Nanobody side-chain replacements against a MoaD/ThiS family protein

The target is a MoaD/ThiS family protein, with this sequence: MLVRVLLFAACRRAVENKDSIVVEVPAELDNDGREYCTVETLRKRLPEVLQKLAAHSAVAVNLEYAEAWQRVYSQDEVALIPPVSGG

The starting nanobody has this sequence: DVQLQASGGGSVQAGGSLRLSCVASQNIDDFYIMGWYRQVPGSQRERVALIYAYSGNYAGSVEGRFTISRDNAKNSIYLQMNNLKPEDSAVYYCRAFGGGSYWGQGTQVTVSS

Co-folded model of the target and the binder:
């Protein structure tokens, strides 16, 4: 399945200032036969250039902070939210 | 609980400019993601622009024409919309996210050809 990941700050700079990337992740099926993944699986599939930044970043699903076990569907917008400097 | 008030909508001819403002009821610091969504009748709301700290994120359809900015002293974000096109006509909604998700009331933007 394909998941769009919105990028900000250092994460955006790491991918040539693109506003988002599309990540291919292994899918599971829910009871209605729709594809989903977990936030944990999505983190593991992020491009290598983003792995260290992602370890220090929060994940939001449709702009709500998400736990590792939370489901992500292909239509969801995921954001990778790095810590703010000085913050 | 954050209340958001959007303003600055109106009618302009294609090629024109508008500036939307969104004022929050409490201090919006760098930890809030804020931004703008828009909706035409019969469609879902779509992302236009988001800002986190001072880092903007734009939908492809508005990149290079729209600029989002933040003024923490005024608890506000702004959307400068340049080179407006008829397809930009929509109700624009301000959104804030920082521990909860909050929406403002819409402001109408109408661009005539």
């Amino acid at each position: 399945m394909l998941v769009r990941v919105l990028l900000f700050a250092a994460c955006r700079r790491a991918v040539e200032n693109k506003d988002s990337i599309v990540v291919e992740v292994p899918a599971e099926l829910d009871n209605d036969g729709r594809e989903y993944c977990t936030v944990e699986t999505l983190r593991k599939r992020l491009p290598e250039v983003l792995q260290k930044l992602a370890a220090h970043s929060a994940v939001a699903v449709n702009l709500e902070y998400a736990e590792a076990w939370q489901r992500v569907y292909s239509q969801d917008e995921v954001a990778l939210i790095p810590p703010v400097s000085g913050g | 609980d954050v209340q958001l008030q959007a303003s600055g909508g109106g009618s302009v001819q294609a090629g024109g400019s508008l500036r939307l403002s969104c004022v929050a009821s409490q201090n919006i610091d760098d930890f809030y993601i804020m931004g703008w969504y828009r909706q035409v009748p019969g469609s879902q709301r779509e992302r236009v622009a988001l800002i986190y700290a001072y880092s903007g994120n734009y939908a492809g359809s508005v990149e290079g024409r729209f600029t989002i900015s933040r003024d923490n002293a005024k608890n506000s974000i702004y959307l400068q919309m340049n080179n407006l096109k008829p397809e930009d006509s929509a109700v624009y909604y301000c959104r804030a996210f920082g521990g909860g998700s909050y929406w403002g009331q819409g402001t109408q933007v109408t661009v005539s050809s």

All structures and outcomes described here are computed, and none has been tested in the laboratory.

The first step puts valine in place of Tyr32 in the binder's CDR1, and computed binding goes up. The tyrosine has no consistent contact with the target, while valine grazes target Tyr65 and Ile81. Nearby, binder Ile33 gains packing against target Phe8, and binder Phe31 leaves target Val84. Since valine touches so little, the benefit may come from removing a bulky ring and letting the loop settle. This design becomes the parent sequence, on which further replacements are made.

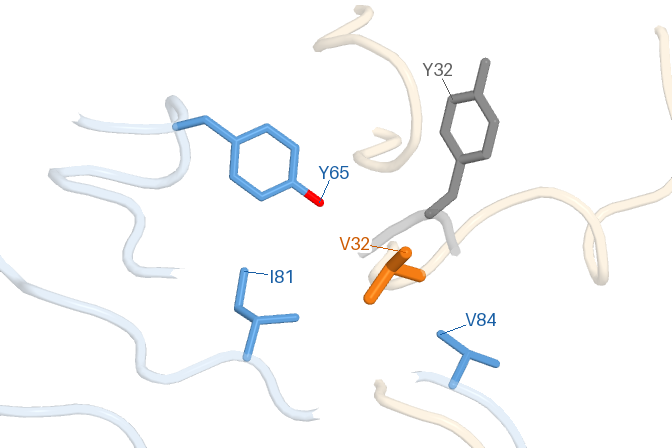
Valine (orange) in place of binder Tyr32 (gray), with target Tyr65, Ile81 and Val84 in blue. Dashes in these pictures mark polar contacts in a single prediction; the text goes by what most predictions agree on, which may be fewer bonds.

With glutamate in place of Ala53 in CDR2, the nanobody is predicted to bind better. Alanine makes no lasting contact, whereas the longer glutamate just reaches target Val84 and Ser85. No salt bridge or hydrogen bond appears, so the contacts do little to explain the gain. Glu53 is carried forward.

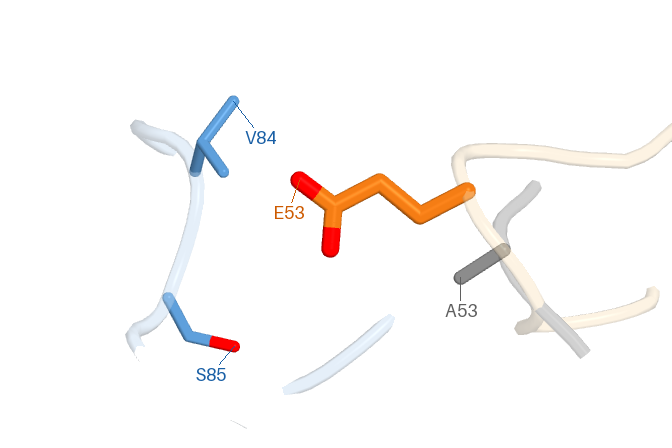
Glutamate in place of binder Ala53, with target Val84 and Ser85.

Aspartate in place of Gly56 in CDR2 has a negative predicted effect. Glycine only brushes target Arg12 and Asp19, while aspartate forms a salt bridge and a backbone hydrogen bond with Arg12. Binder Arg95 also gains a hydrogen bond to the backbone of target Leu63. These contacts look favorable and do not account for the result; the loop may need the backbone freedom of glycine. The parent sequence keeps Gly56.

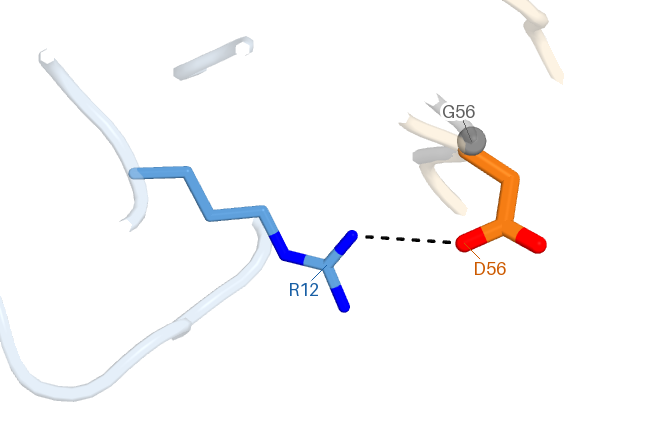
Aspartate in place of binder Gly56, beside target Arg12.

Leucine in place of Val32 in CDR1 leaves computed binding about the same. The longer side chain rests against target Tyr65, where valine only skims Tyr65 and Ile81. Among other changes, binder Tyr37 gains a hydrogen bond to target Glu77 and binder Ser55 packs against target Phe8 and Ala9, while binder Arg95 loses its bond to the backbone of target Asn62. Gains and losses may cancel, and valine stays.

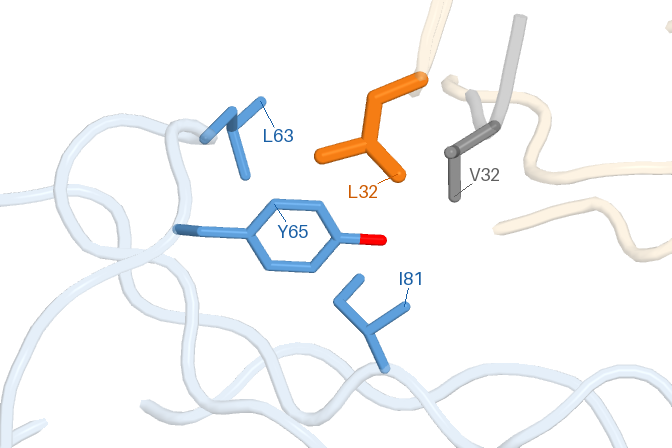
Leucine in place of binder Val32, with target Leu63, Tyr65 and Ile81.

Next door in CDR1, leucine in place of Ile33 has an essentially neutral predicted effect. Isoleucine lies against a hydrophobic patch formed by target Phe8, Leu63 and Ile81. Leucine keeps Phe8 and Leu63 but gives up Ile81, which suggests that a nonpolar side chain of this size can vary somewhat in shape. Ile33 is retained.

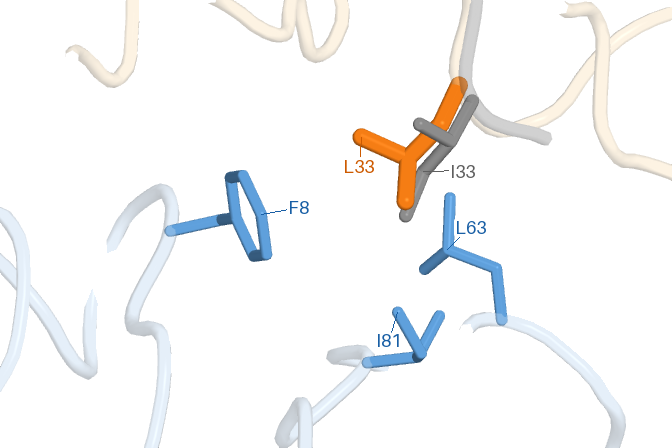
Leucine in place of binder Ile33, with target Phe8, Leu63 and Ile81.

Isoleucine in place of Tyr52 in CDR2 makes the nanobody far less likely to bind, by the model. Tyrosine packs against target Phe8, Ala9 and Pro82 and hydrogen bonds to the Pro82 backbone. With isoleucine, the binder cannot be placed reliably, so there are no new contacts to compare. A short aliphatic side chain probably cannot bridge these target loops as the ring and its hydroxyl do. The replacement is dropped.

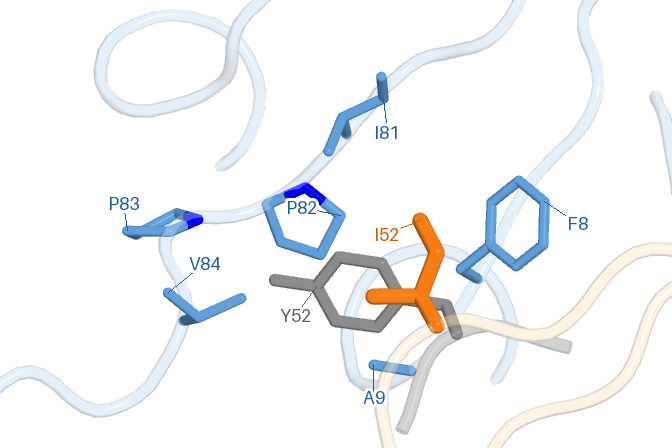
Isoleucine in place of binder Tyr52, with target Phe8, Ala9 and Ile81 through Val84.

The next step puts valine in place of Leu50 in CDR2, and computed binding goes down sharply. Leucine spans target Phe8 and Leu63, but valine, one carbon smaller, reaches only Phe8. Binder Arg47 is no longer close to the like-charged target Arg4, which should if anything help. The likely cost is a gap in the hydrophobic packing over target Leu63, and the parent sequence keeps Leu50.

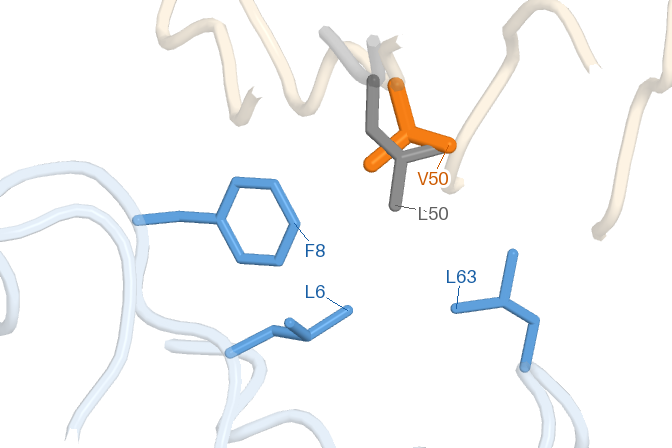
Valine in place of binder Leu50, with target Leu6, Phe8 and Leu63.

In CDR3, leucine in place of Phe97 has a positive predicted effect. Phenylalanine contacts target Leu63, Tyr65 and Ile81. Leucine holds on to Leu63 and Tyr65, and binder Ser101 gains a hydrogen bond to the backbone of target Leu63. The smaller side chain may let CDR3 sit closer to this target loop, outweighing the lost contact with Ile81. Leu97 joins the parent sequence.

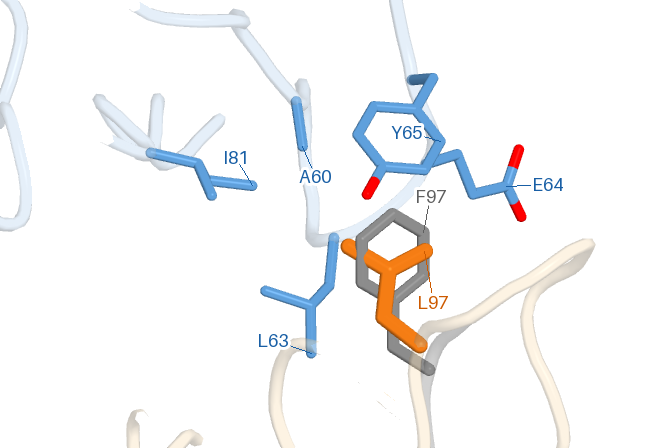
Leucine in place of binder Phe97, with target Ala60, Leu63, Glu64, Tyr65 and Ile81.

With tyrosine in place of Asn57 in CDR2, the design is predicted to bind worse. Asparagine hydrogen bonds to the backbones of target Leu7 and Asp19 and packs against Phe8 and Asp19. Tyrosine keeps Phe8, reaches target Arg12 and bonds to the backbone of target Ala9, but the original hydrogen bonds go, as does one from binder Tyr52 to the backbone of target Val84. The compact amide seems the better match for this exposed backbone, and Asn57 stays.

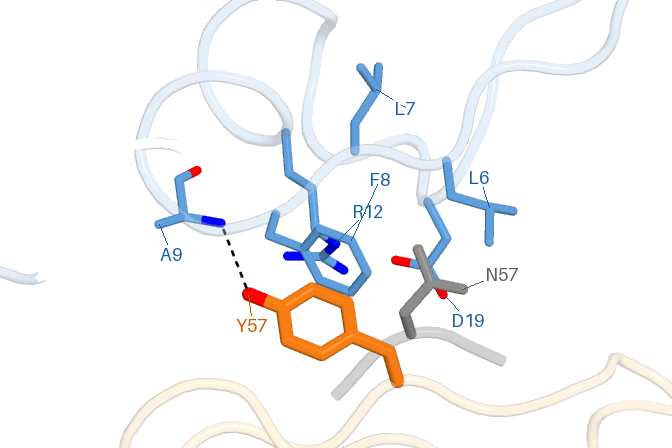
Tyrosine in place of binder Asn57, with target Leu7, Phe8, Ala9, Arg12 and Asp19.

Tyrosine in place of Gly56 in CDR2 sends computed binding down. Despite its size, tyrosine makes only the same glancing contact with target Arg12 and Asp19 as glycine. Binder Ser55 gains a hydrogen bond to the backbone of target Ala9, while binder Asn57 loses its bond to target Leu7. As aspartate is also unfavorable here, the trouble may be having a side chain at all. Glycine remains.

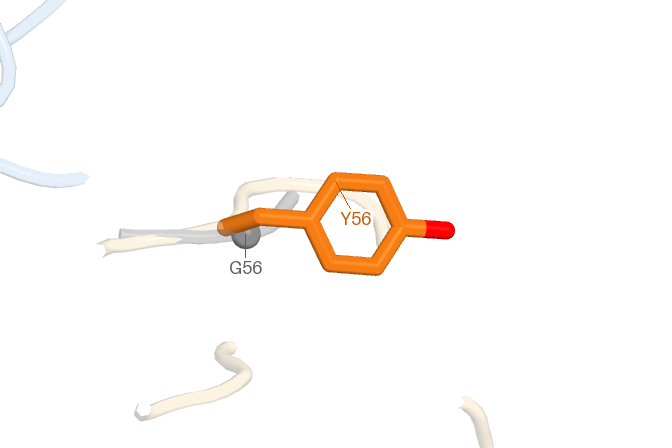
Tyrosine in place of binder Gly56, with no target residue near enough to be drawn.

Alanine in place of Val32 in CDR1 leaves the nanobody about as likely to bind, by the model. Valine lightly touches target Tyr65, Ile81 and Val84, and alanine still skims Tyr65 and Ile81. With alanine, valine and leucine all faring alike, the earlier gain probably owes more to removing tyrosine than to any particular new contact. The parent sequence keeps Val32.

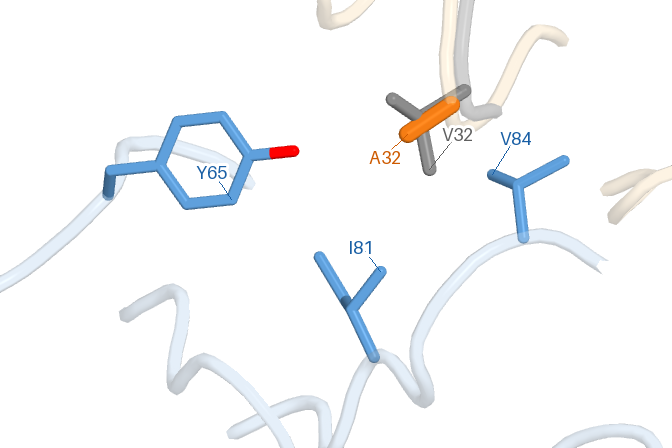
Alanine in place of binder Val32, with target Tyr65, Ile81 and Val84.

Threonine in place of Ile33 in CDR1 has a strongly negative predicted effect. Isoleucine covers target Phe8, Leu63 and Ile81, and with threonine no dependable arrangement of the complex emerges. Threonine branches as isoleucine does but is smaller and polar. Given that leucine is tolerated, the position appears to need nonpolar bulk more than a particular branching. Ile33 stays.

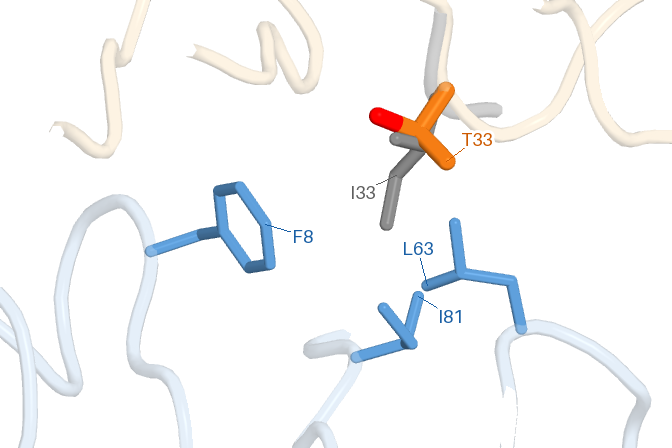
Threonine in place of binder Ile33, with target Phe8, Leu63 and Ile81.

With tryptophan in place of Tyr58 in CDR2, the nanobody is predicted to bind far worse. Tyr58 hydrogen bonds through its backbone to target Asp19, whereas tryptophan holds no stable contact and the binder shifts on the target. Binder Asp30 now meets target Val84 and Ser85, and binder Val32 meets target Phe8, but binder Ile33 comes away from target Leu63 and Ile81. The larger ring may disturb how CDR2 sits, with indirect costs to the hydrophobic packing. The replacement is not kept.

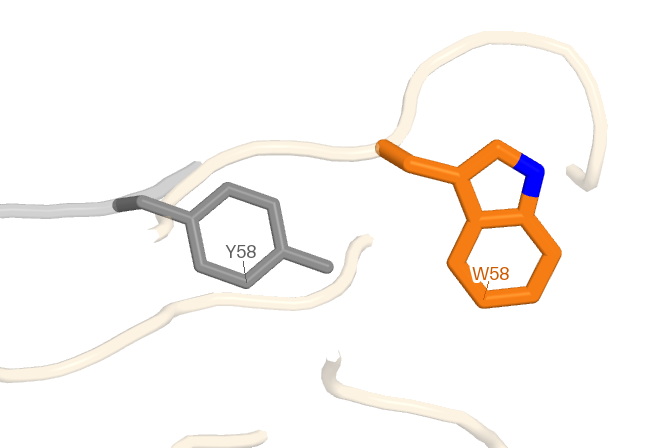
Tryptophan in place of binder Tyr58, with the old binder laid onto the new pose and no target residue near enough to be drawn.

In CDR3, tyrosine in place of Arg95 makes computed binding go down steeply. Arginine hydrogen bonds to the backbone of target Asn62 and lies against target Leu63. Tyrosine also contacts Leu63 and bonds to that residue's backbone instead, but binder Ile33 and Leu97 both lose their packing against it. The rigid ring probably crowds a space that the flexible arginine can share. Arg95 is retained.

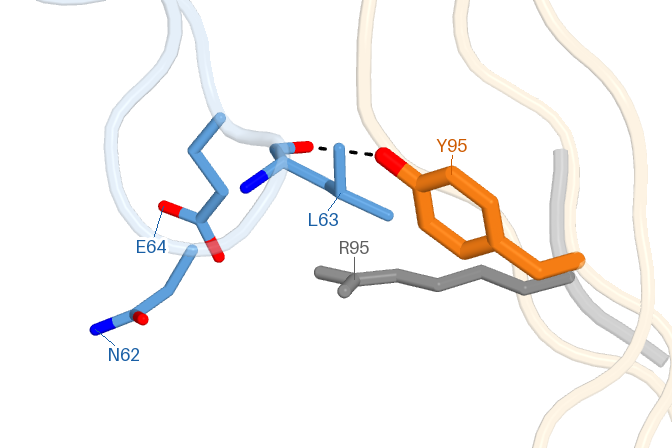
Tyrosine in place of binder Arg95, with target Asn62, Leu63 and Glu64.

Glutamate in place of Ser55 in CDR2 makes the nanobody more likely to bind, by the model. Serine only brushes target Arg12. Glutamate forms salt bridges with Arg12 and Arg13, both in a target helix, and hydrogen bonds to the backbone of target Ala9. Its length and negative charge appear to suit this basic patch, and unlike aspartate at binder position 56, it supplies the charge while sparing the glycine. Glu55 enters the parent sequence.

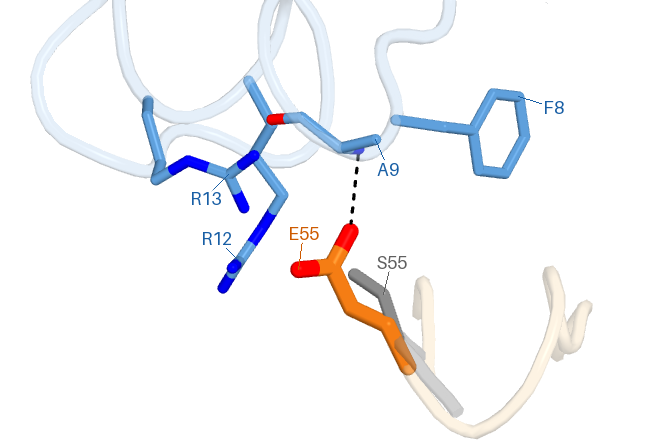
Glutamate in place of binder Ser55, with target Phe8, Ala9, Arg12 and Arg13.

The next step puts isoleucine in place of Leu97 in CDR3, and the predicted effect is strongly negative. Both isomers pack against target Leu63 and Tyr65. However, binder Ser101 loses its hydrogen bond to the Leu63 backbone, and binder Val32 no longer packs against target Ile81. Unlike leucine and phenylalanine, isoleucine branches right beside the backbone, which may force CDR3 into a less suitable shape. Leucine stays.

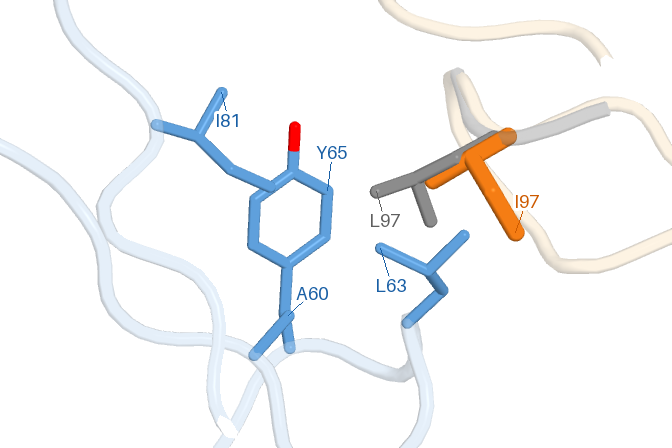
Isoleucine in place of binder Leu97, with target Ala60, Leu63, Tyr65 and Ile81.

With proline in place of Asn57 in CDR2, the design is predicted to bind much worse. Proline still lies against target Phe8 and Asp19 but makes none of asparagine's hydrogen bonds to the Leu7 and Asp19 backbones. Binder Leu50 also leaves target Phe8, and binder Glu55 loses its bond to target Ala9, although binder Gly98 gains a backbone bond to target Tyr65. Proline probably distorts the loop as well as removing the amide, which would explain why it costs more than tyrosine. Asn57 is kept.

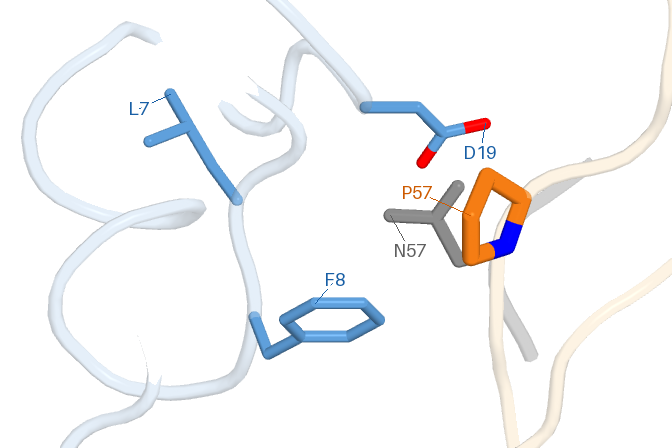
Proline in place of binder Asn57, with target Leu7, Phe8 and Asp19.

The best design overall carries valine in place of Tyr32, glutamate in place of both Ala53 and Ser55, and leucine in place of Phe97. It is predicted to bind far better than the starting nanobody, and its interface is modelled with confidence.

Its sequence is: DVQLQASGGGSVQAGGSLRLSCVASQNIDDFVIMGWYRQVPGSQRERVALIYEYEGNYAGSVEGRFTISRDNAKNSIYLQMNNLKPEDSAVYYCRALGGGSYWGQGTQVTVSS

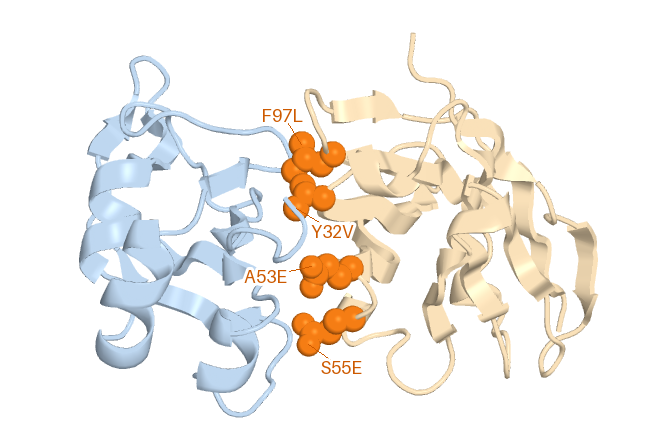
The whole final complex, with the target in pale blue, the binder in pale orange and the side chains that differ from the start as orange spheres.

The predictions favor a binder that closely covers the hydrophobic surface around target Phe8, Leu63, Tyr65 and Ile81. On the binder, that means isoleucine or leucine at position 33 and leucine at 50 and 97, with a small or medium aliphatic residue at 32. Fit matters as much as hydrophobicity, since even valine at 50 or isoleucine at 97 carries a large predicted cost.

Around that surface, the predictions favor hydrogen bonds to the target's backbone: from binder Tyr52 to target Pro82 and Pro83, from binder Asn57 to target Leu7 and Asp19, and from binder Arg95 to target Asn62. They also favor glutamate at binder position 55, facing target Arg12 and Arg13, and at 53, for less clear reasons. In the final model, binder Arg95 and Arg47 form salt bridges with target Glu64 and Glu77 respectively. Like charges remain close between binder Arg47 and target Arg4, and between binder Glu63 and target Asp19, but neither binder position has been varied.

By the model, the things to avoid in the binder are a small polar residue at 33, the loss of the Tyr52 ring or the Asn57 amide, tyrosine at 32 or 95, tryptophan at 58, and giving up Gly56, even in exchange for a salt bridge.